# Nanobody mutations against a Pseudomonas quorum-sensing-regulated virulence factor

A valine on a β-strand, with a loop proline nearby, gave this site on the Pseudomonas quorum-sensing-regulated virulence factor a small hydrophobic patch among polar neighbours. All structures and binding effects described here were predicted by computation, and none was measured in a laboratory.

Target sequence: MLRLTVPSIALLLALPFSVQAASLKDFELNKMLKDVAQKSNETLPREINEHILEVAYTVEDNQLIDHLSVQSDYAQSMRDNPKVVYLQMGASVCRNVNYRKLMAQGAIMRYEFTENKSNRPVASVRFVESDCPKEPPAKKK

Starting nanobody: QVQLVESGGGLVQAGGSLRLSCAASGSIKGSDRMGWYRQAPGKQRELVAAIYIKGSLIYADSVKGRFTLSRDNAKNTVYLQMNSLKPEDTAVYYCNVKRGKNYWGQGTQVTVSS

Numbering runs sequentially along each chain, not by an antibody scheme. In the starting model, the binder's CDR2 residues Tyr52, Ser56 and Ile58 surrounded that valine, target Val55, while Asp32 and Arg33 in CDR1 met the loop around target Pro45. Every mutation was in the binder, and each candidate was compared with its parent, the best design up to that point.

## D32N, Y52G, S56P

The modelled interface deteriorated sharply, and no reliable pose emerged. Binder Asp32 had rested against target Pro45, and Tyr52 had covered target Pro45, Val55 and Ala56. Glycine removed that cover, while proline at 56 may have strained CDR2.

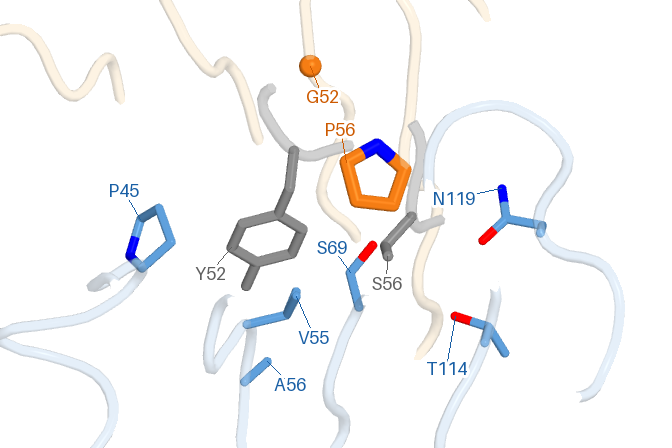
S56P and Y52G on the parent's pose near target Pro45, Val55 and Ala56, with old side chains gray, new ones orange and target residues blue. Only one of the repeated predictions is pictured each time, with dashes for its possible hydrogen bonds; the description keeps to bonds found in a majority of the models.

## G30N, Y52T, G55D, S56G

This candidate also brought a large deterioration in the modelled interface. Binder Gly30 had no steady partner, but Gly55 had hydrogen-bonded through its backbone to target Asn119. Shrinking both Tyr52 and Ser56 may have left target Val55 poorly covered, though no dependable pose confirmed this.

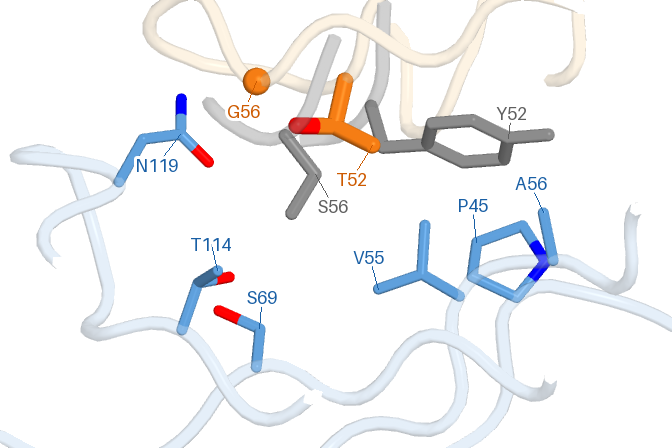
Y52T and S56G on the parent's pose, with target Pro45, Val55 and Thr114.

## Y52W, K54Y, G55T, I58T

The modelled interface deteriorated badly. Binder Lys54 had lain against target Leu53 and shared a backbone hydrogen bond with target Lys117, while Ile58 touched target Val55 and His67. The placement became uncertain, perhaps because two bulky aromatics crowded the loop.

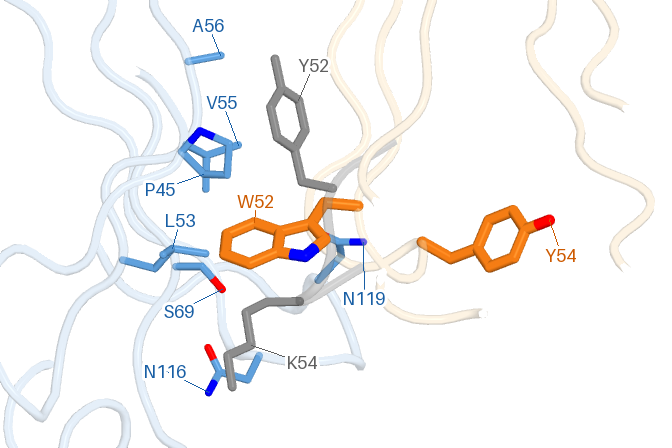
K54Y and Y52W on the parent's pose, beside target Pro45, Leu53 and Val55.

## Y52L, I53L, K98T

Again the modelled interface deteriorated greatly, leaving no trustworthy pose. Binder Ile53 had only grazed target Leu53, and Lys98 in CDR3 had brushed target Glu42, Thr43 and Leu44. Tyr52 had more contact to lose, but its effect was not isolated.

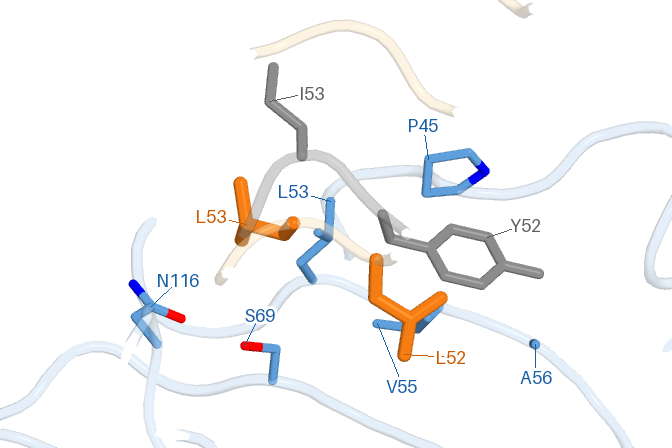
Y52L and I53L on the parent's pose, near target Pro45, Leu53 and Val55.

## S31T, Y52F, I58V

A steep deterioration of the modelled interface followed. Binder Ser31 had no stable contact, and the other mutations merely trimmed a hydroxyl and a methyl from side chains beside target Val55. The old contacts did not explain why the pose became unreliable.

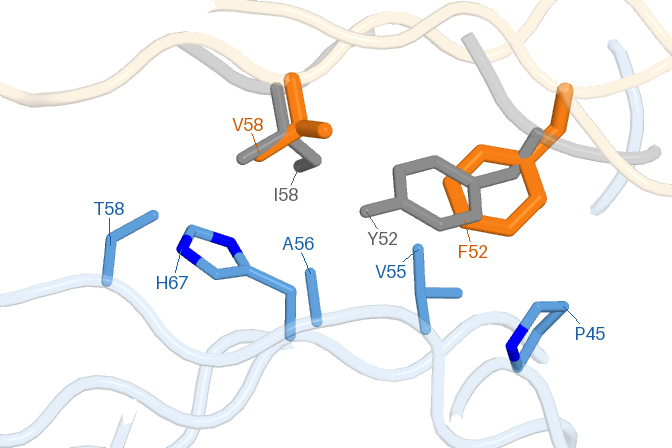
Y52F and I58V on the parent's pose, with target Val55, Ala56 and His67.

## Y52L, S56R, I58L

With these mutations, the modelled interface deteriorated severely. All three binder positions had touched target Val55. No convincing pose remained, possibly because a long, charged arginine did not fit where serine had been.

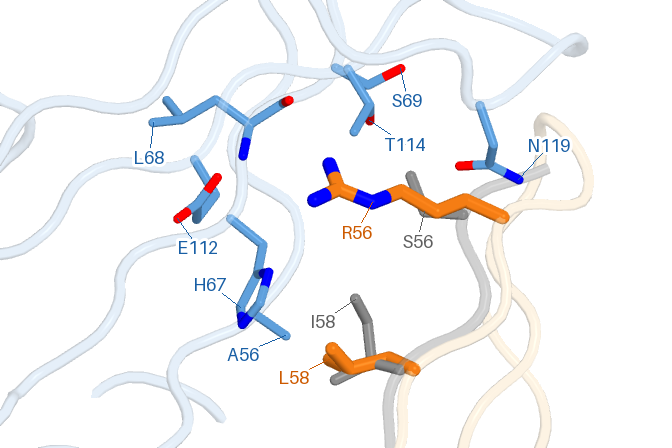
S56R and I58L on the parent's pose, near target His67, Ser69 and Thr114.

## Y52L, K54A, K98A

The modelled interface deteriorated by a wide margin and lacked a credible pose. The mutations removed the binder's ring from target Pro45 and its lysine chain from target Leu53. Alanine could in principle keep the backbone bond to target Lys117, so the cause stayed open.

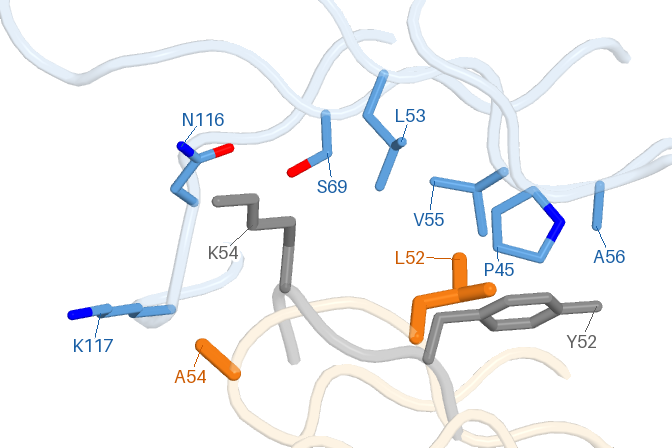
Y52L and K54A on the parent's pose, with target Pro45, Leu53 and Lys117.

## D32I, Y52F, S56R, K98R

Here too the modelled interface deteriorated heavily. Isoleucine at binder position 32 offered target Pro45 a hydrophobic partner, yet no settled pose resulted. Arginine at 56, beside target Val55, was again one suspect among several.

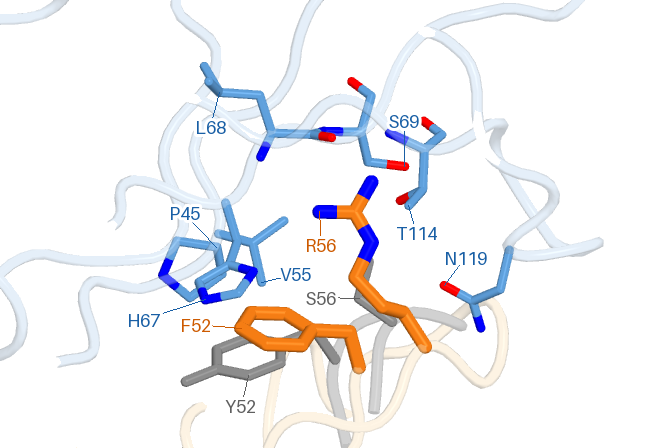
S56R and Y52F on the parent's pose, near target Pro45, Val55 and Ser69.

## I53L, K54R, N102F

The candidate's modelled interface deteriorated drastically, although Tyr52 was retained. Binder Asn102 in CDR3 had barely reached target Glu42, and arginine preserved the charge of Lys54 beside target Leu53. These contacts offered no clear reason for the uncertain placement.

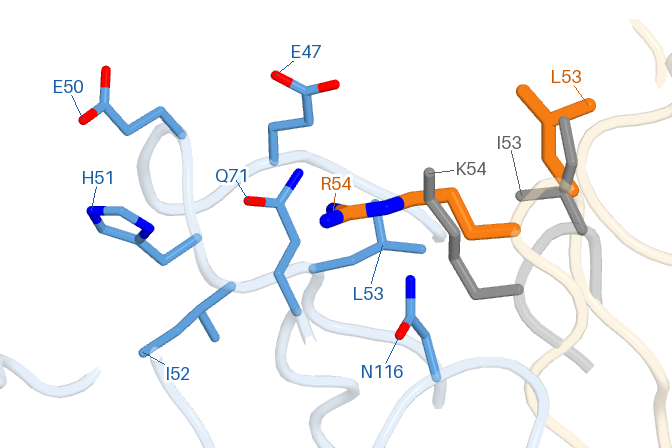
K54R and I53L, with target Glu50, Leu53 and Asn116.

## R33Q, Y52F, I53V

The deterioration in the modelled interface was large. Binder Arg33 had hydrogen-bonded to the backbone of target Asn41 and Leu44. Glutamine is shorter and neutral, and may have failed to reach those carbonyls, but the pose was too doubtful to tell.

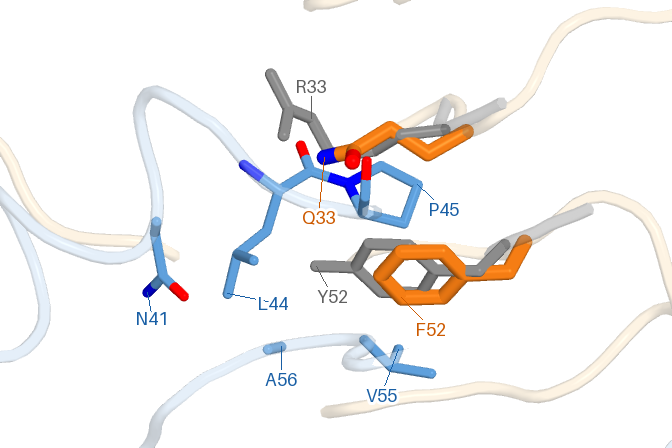
Y52F and R33Q on the parent's pose, beside target Asn41, Leu44 and Pro45.

## R33L, K54A, S56N, Y59F

Once more the modelled interface deteriorated sharply, with no dependable pose. Binder Tyr59 had made no lasting contact, whereas Lys54 and Ser56 had touched target Leu53 and Val55, respectively. Leucine cannot supply Arg33's side-chain hydrogen bonds, a plausible cause of the loss.

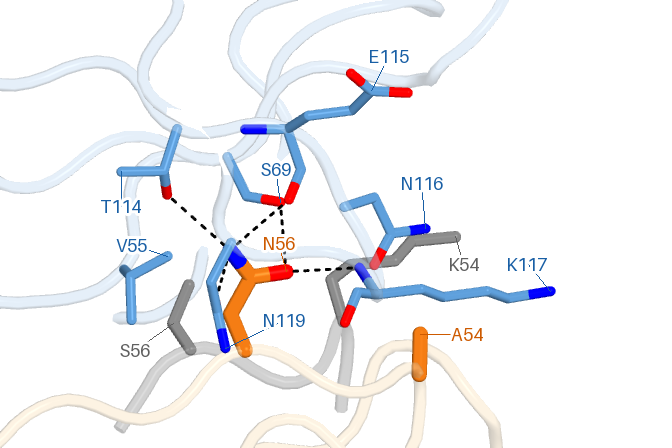
S56N and K54A, with target Val55, Thr114 and Lys117.

## R33Y, Y52V, S56K

This combination made the modelled interface deteriorate badly and left the pose unresolved. It removed the arginine that held the target's Asn41 and Leu44 backbone, and put a long cation where binder Ser56 had met target Val55. Either could have contributed.

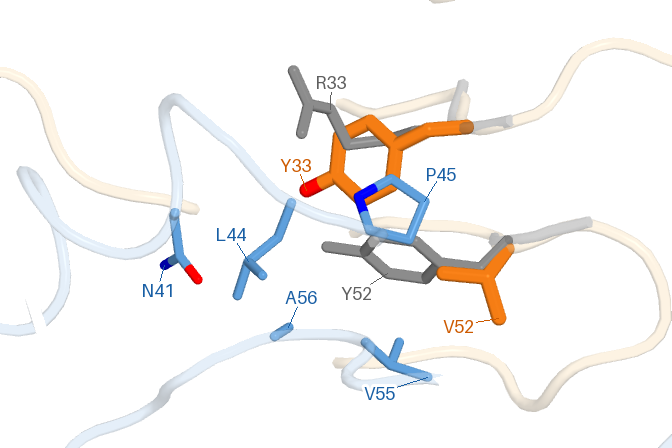
R33Y and Y52V on the parent's pose, near target Asn41, Leu44 and Val55.

## S56I, L57F, I58L

The modelled interface deteriorated greatly. Binder Leu57 had lightly touched target Asn119, while its neighbours lay against target Val55. Extra hydrophobic bulk gave no reliable pose, perhaps because nearby target Ser69 and Thr114 are polar.

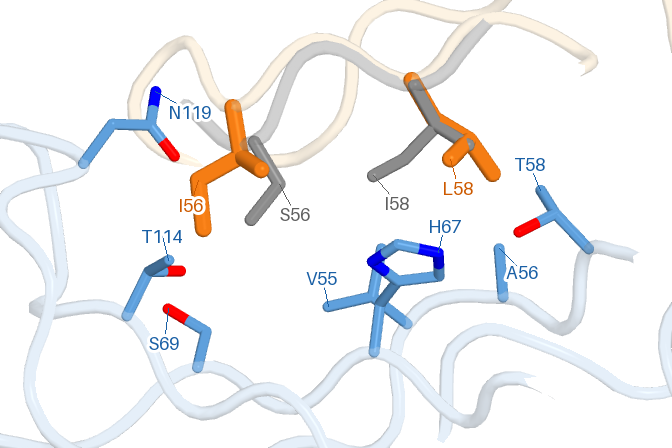
S56I and I58L on the parent's pose, with target Val55, His67 and Thr114.

## R33Y, I53F, I58Q

The modelled interface suffered another severe deterioration, and its pose was uncertain. Besides losing Arg33, the binder exchanged a hydrophobic contact with target Val55 and His67 for a polar glutamine. The starting design remained the parent, with none of the mutations so far carried forward.

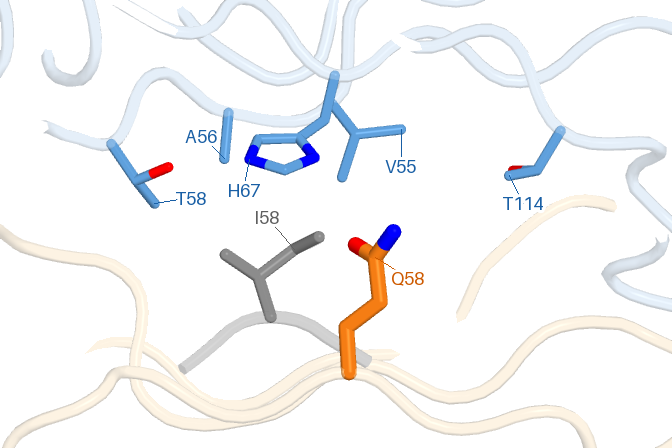
I58Q, with target Val55, Thr58 and His67.

## I53S, K54S, S56N

The modelled interface improved greatly, and this candidate became the parent. Binder Ser53 and Ser54 gave up their predecessors' contacts with target Leu53, but the backbone bond from position 54 to target Lys117 survived. Asn56 stayed against target Val55 and added a hydrogen bond to target Thr114. Elsewhere, binder Lys64 gained a salt bridge with target Glu60.

Smaller polar residues may have let CDR2 settle more closely. S56N had also appeared in a rejected candidate lacking Arg33, so it did not guarantee improvement.

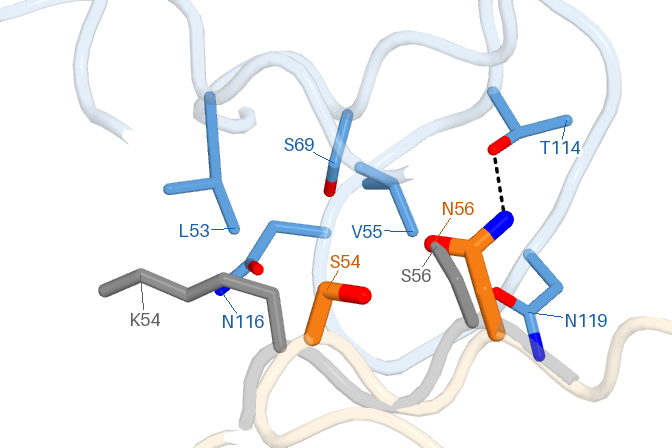
K54S and S56N, with target Leu53, Val55 and Thr114.

## D32E, Y52T, S54D

The modelled interface improved again, and all three mutations were kept. Binder Glu32 maintained the contact with target Pro45. Thr52 touched only Val55 of the tyrosine's former partners, but Arg33 now leaned on target Pro45 and bonded to the Val55 backbone, suggesting that it used the vacated space. Framework Gln44 gained a bond to the backbone of target Lys31.

There were losses too. Asp54 only grazed target Asn116 and Lys117, Asn56 left target Val55, and the binder's Lys64 salt bridge disappeared. Y52T had failed in earlier company, so its value probably depended on its neighbours.

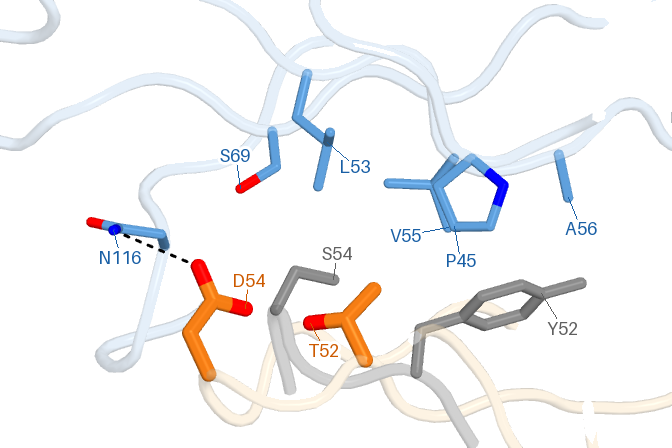
S54D and Y52T, with target Pro45, Val55 and Asn116.

## T52S, G55D, I58V, K101E

These mutations improved the modelled interface further and were retained. Binder Ser52 and Val58 preserved their positions' contacts with target Val55, and Val58 still met target His67. Asp55 kept the backbone bond to target Asn119 and now lay against target Lys117, where a negative charge plausibly helped. Glu101 in CDR3, like the lysine before it, had no steady partner.

Binder Asp54 regained the backbone bond with target Lys117 and bonded to target Ser69. Asn56 added a bond to the backbone of target Thr114, while binder Ser62 lost its backbone bond to target Glu60. Both G55D and I58V had featured in rejected candidates, again pointing to context.

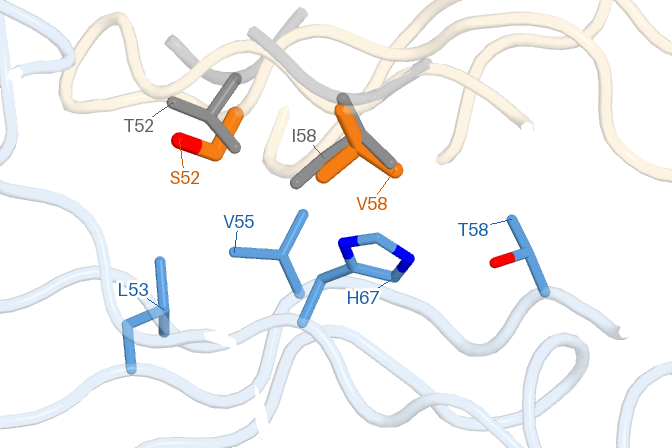
I58V and T52S, with target Val55, Thr58 and His67.

## The resulting design

The last candidate was the best overall, with a confidently predicted interface greatly improved over the start. It carried D32E, Y52S, I53S, K54D, G55D, S56N, I58V and K101E.

Final nanobody: QVQLVESGGGLVQAGGSLRLSCAASGSIKGSERMGWYRQAPGKQRELVAAISSDDNLVYADSVKGRFTLSRDNAKNTVYLQMNSLKPEDTAVYYCNVKRGENYWGQGTQVTVSS

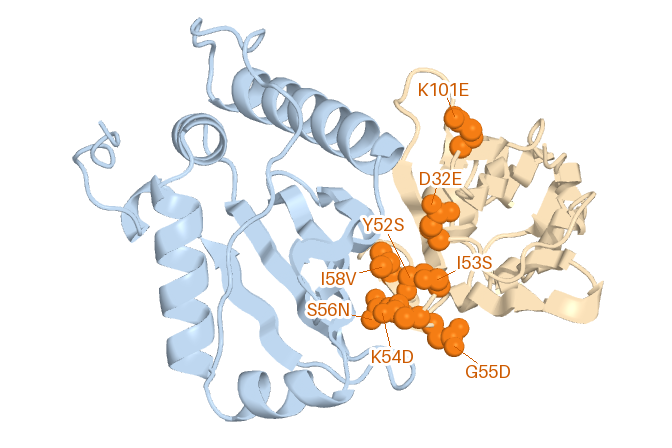
The final complex, with the target pale blue, the binder pale orange and side chains that differ from the start shown as orange spheres.

## What this target wants from a binder

The predictions favored arginine at binder position 33, bonding to the backbone of target Asn41, Leu44 and Val55, beside an acidic residue at 32 against target Pro45. Every candidate that replaced Arg33 deteriorated, although each carried other mutations.

In CDR2, they favored a compact, largely polar loop. Serine or threonine at 52 and valine or isoleucine at 58 covered target Val55, with serine at 53 alongside. Aspartates at 54 and 55 met target Ser69 and Lys117, Asn56 bonded to target Thr114, and the loop's backbone engaged target Lys117 and Asn119.

The framework supported this arrangement in the final model. Binder Gln44 bonded to target Lys31 and Asp35, Glu46 paired with target Lys34, and Asp61 paired with target Arg110 despite lying near the like-charged target Glu60. CDR3 contributed at the edge, through Lys98 and Asn102 against target Thr43 and Glu42.

The predictions argued against replacing Arg33, adding aromatic bulk to CDR2, or putting long cations, proline or isoleucine at 56. Since no mutation was tested alone, these preferences are best applied in combination.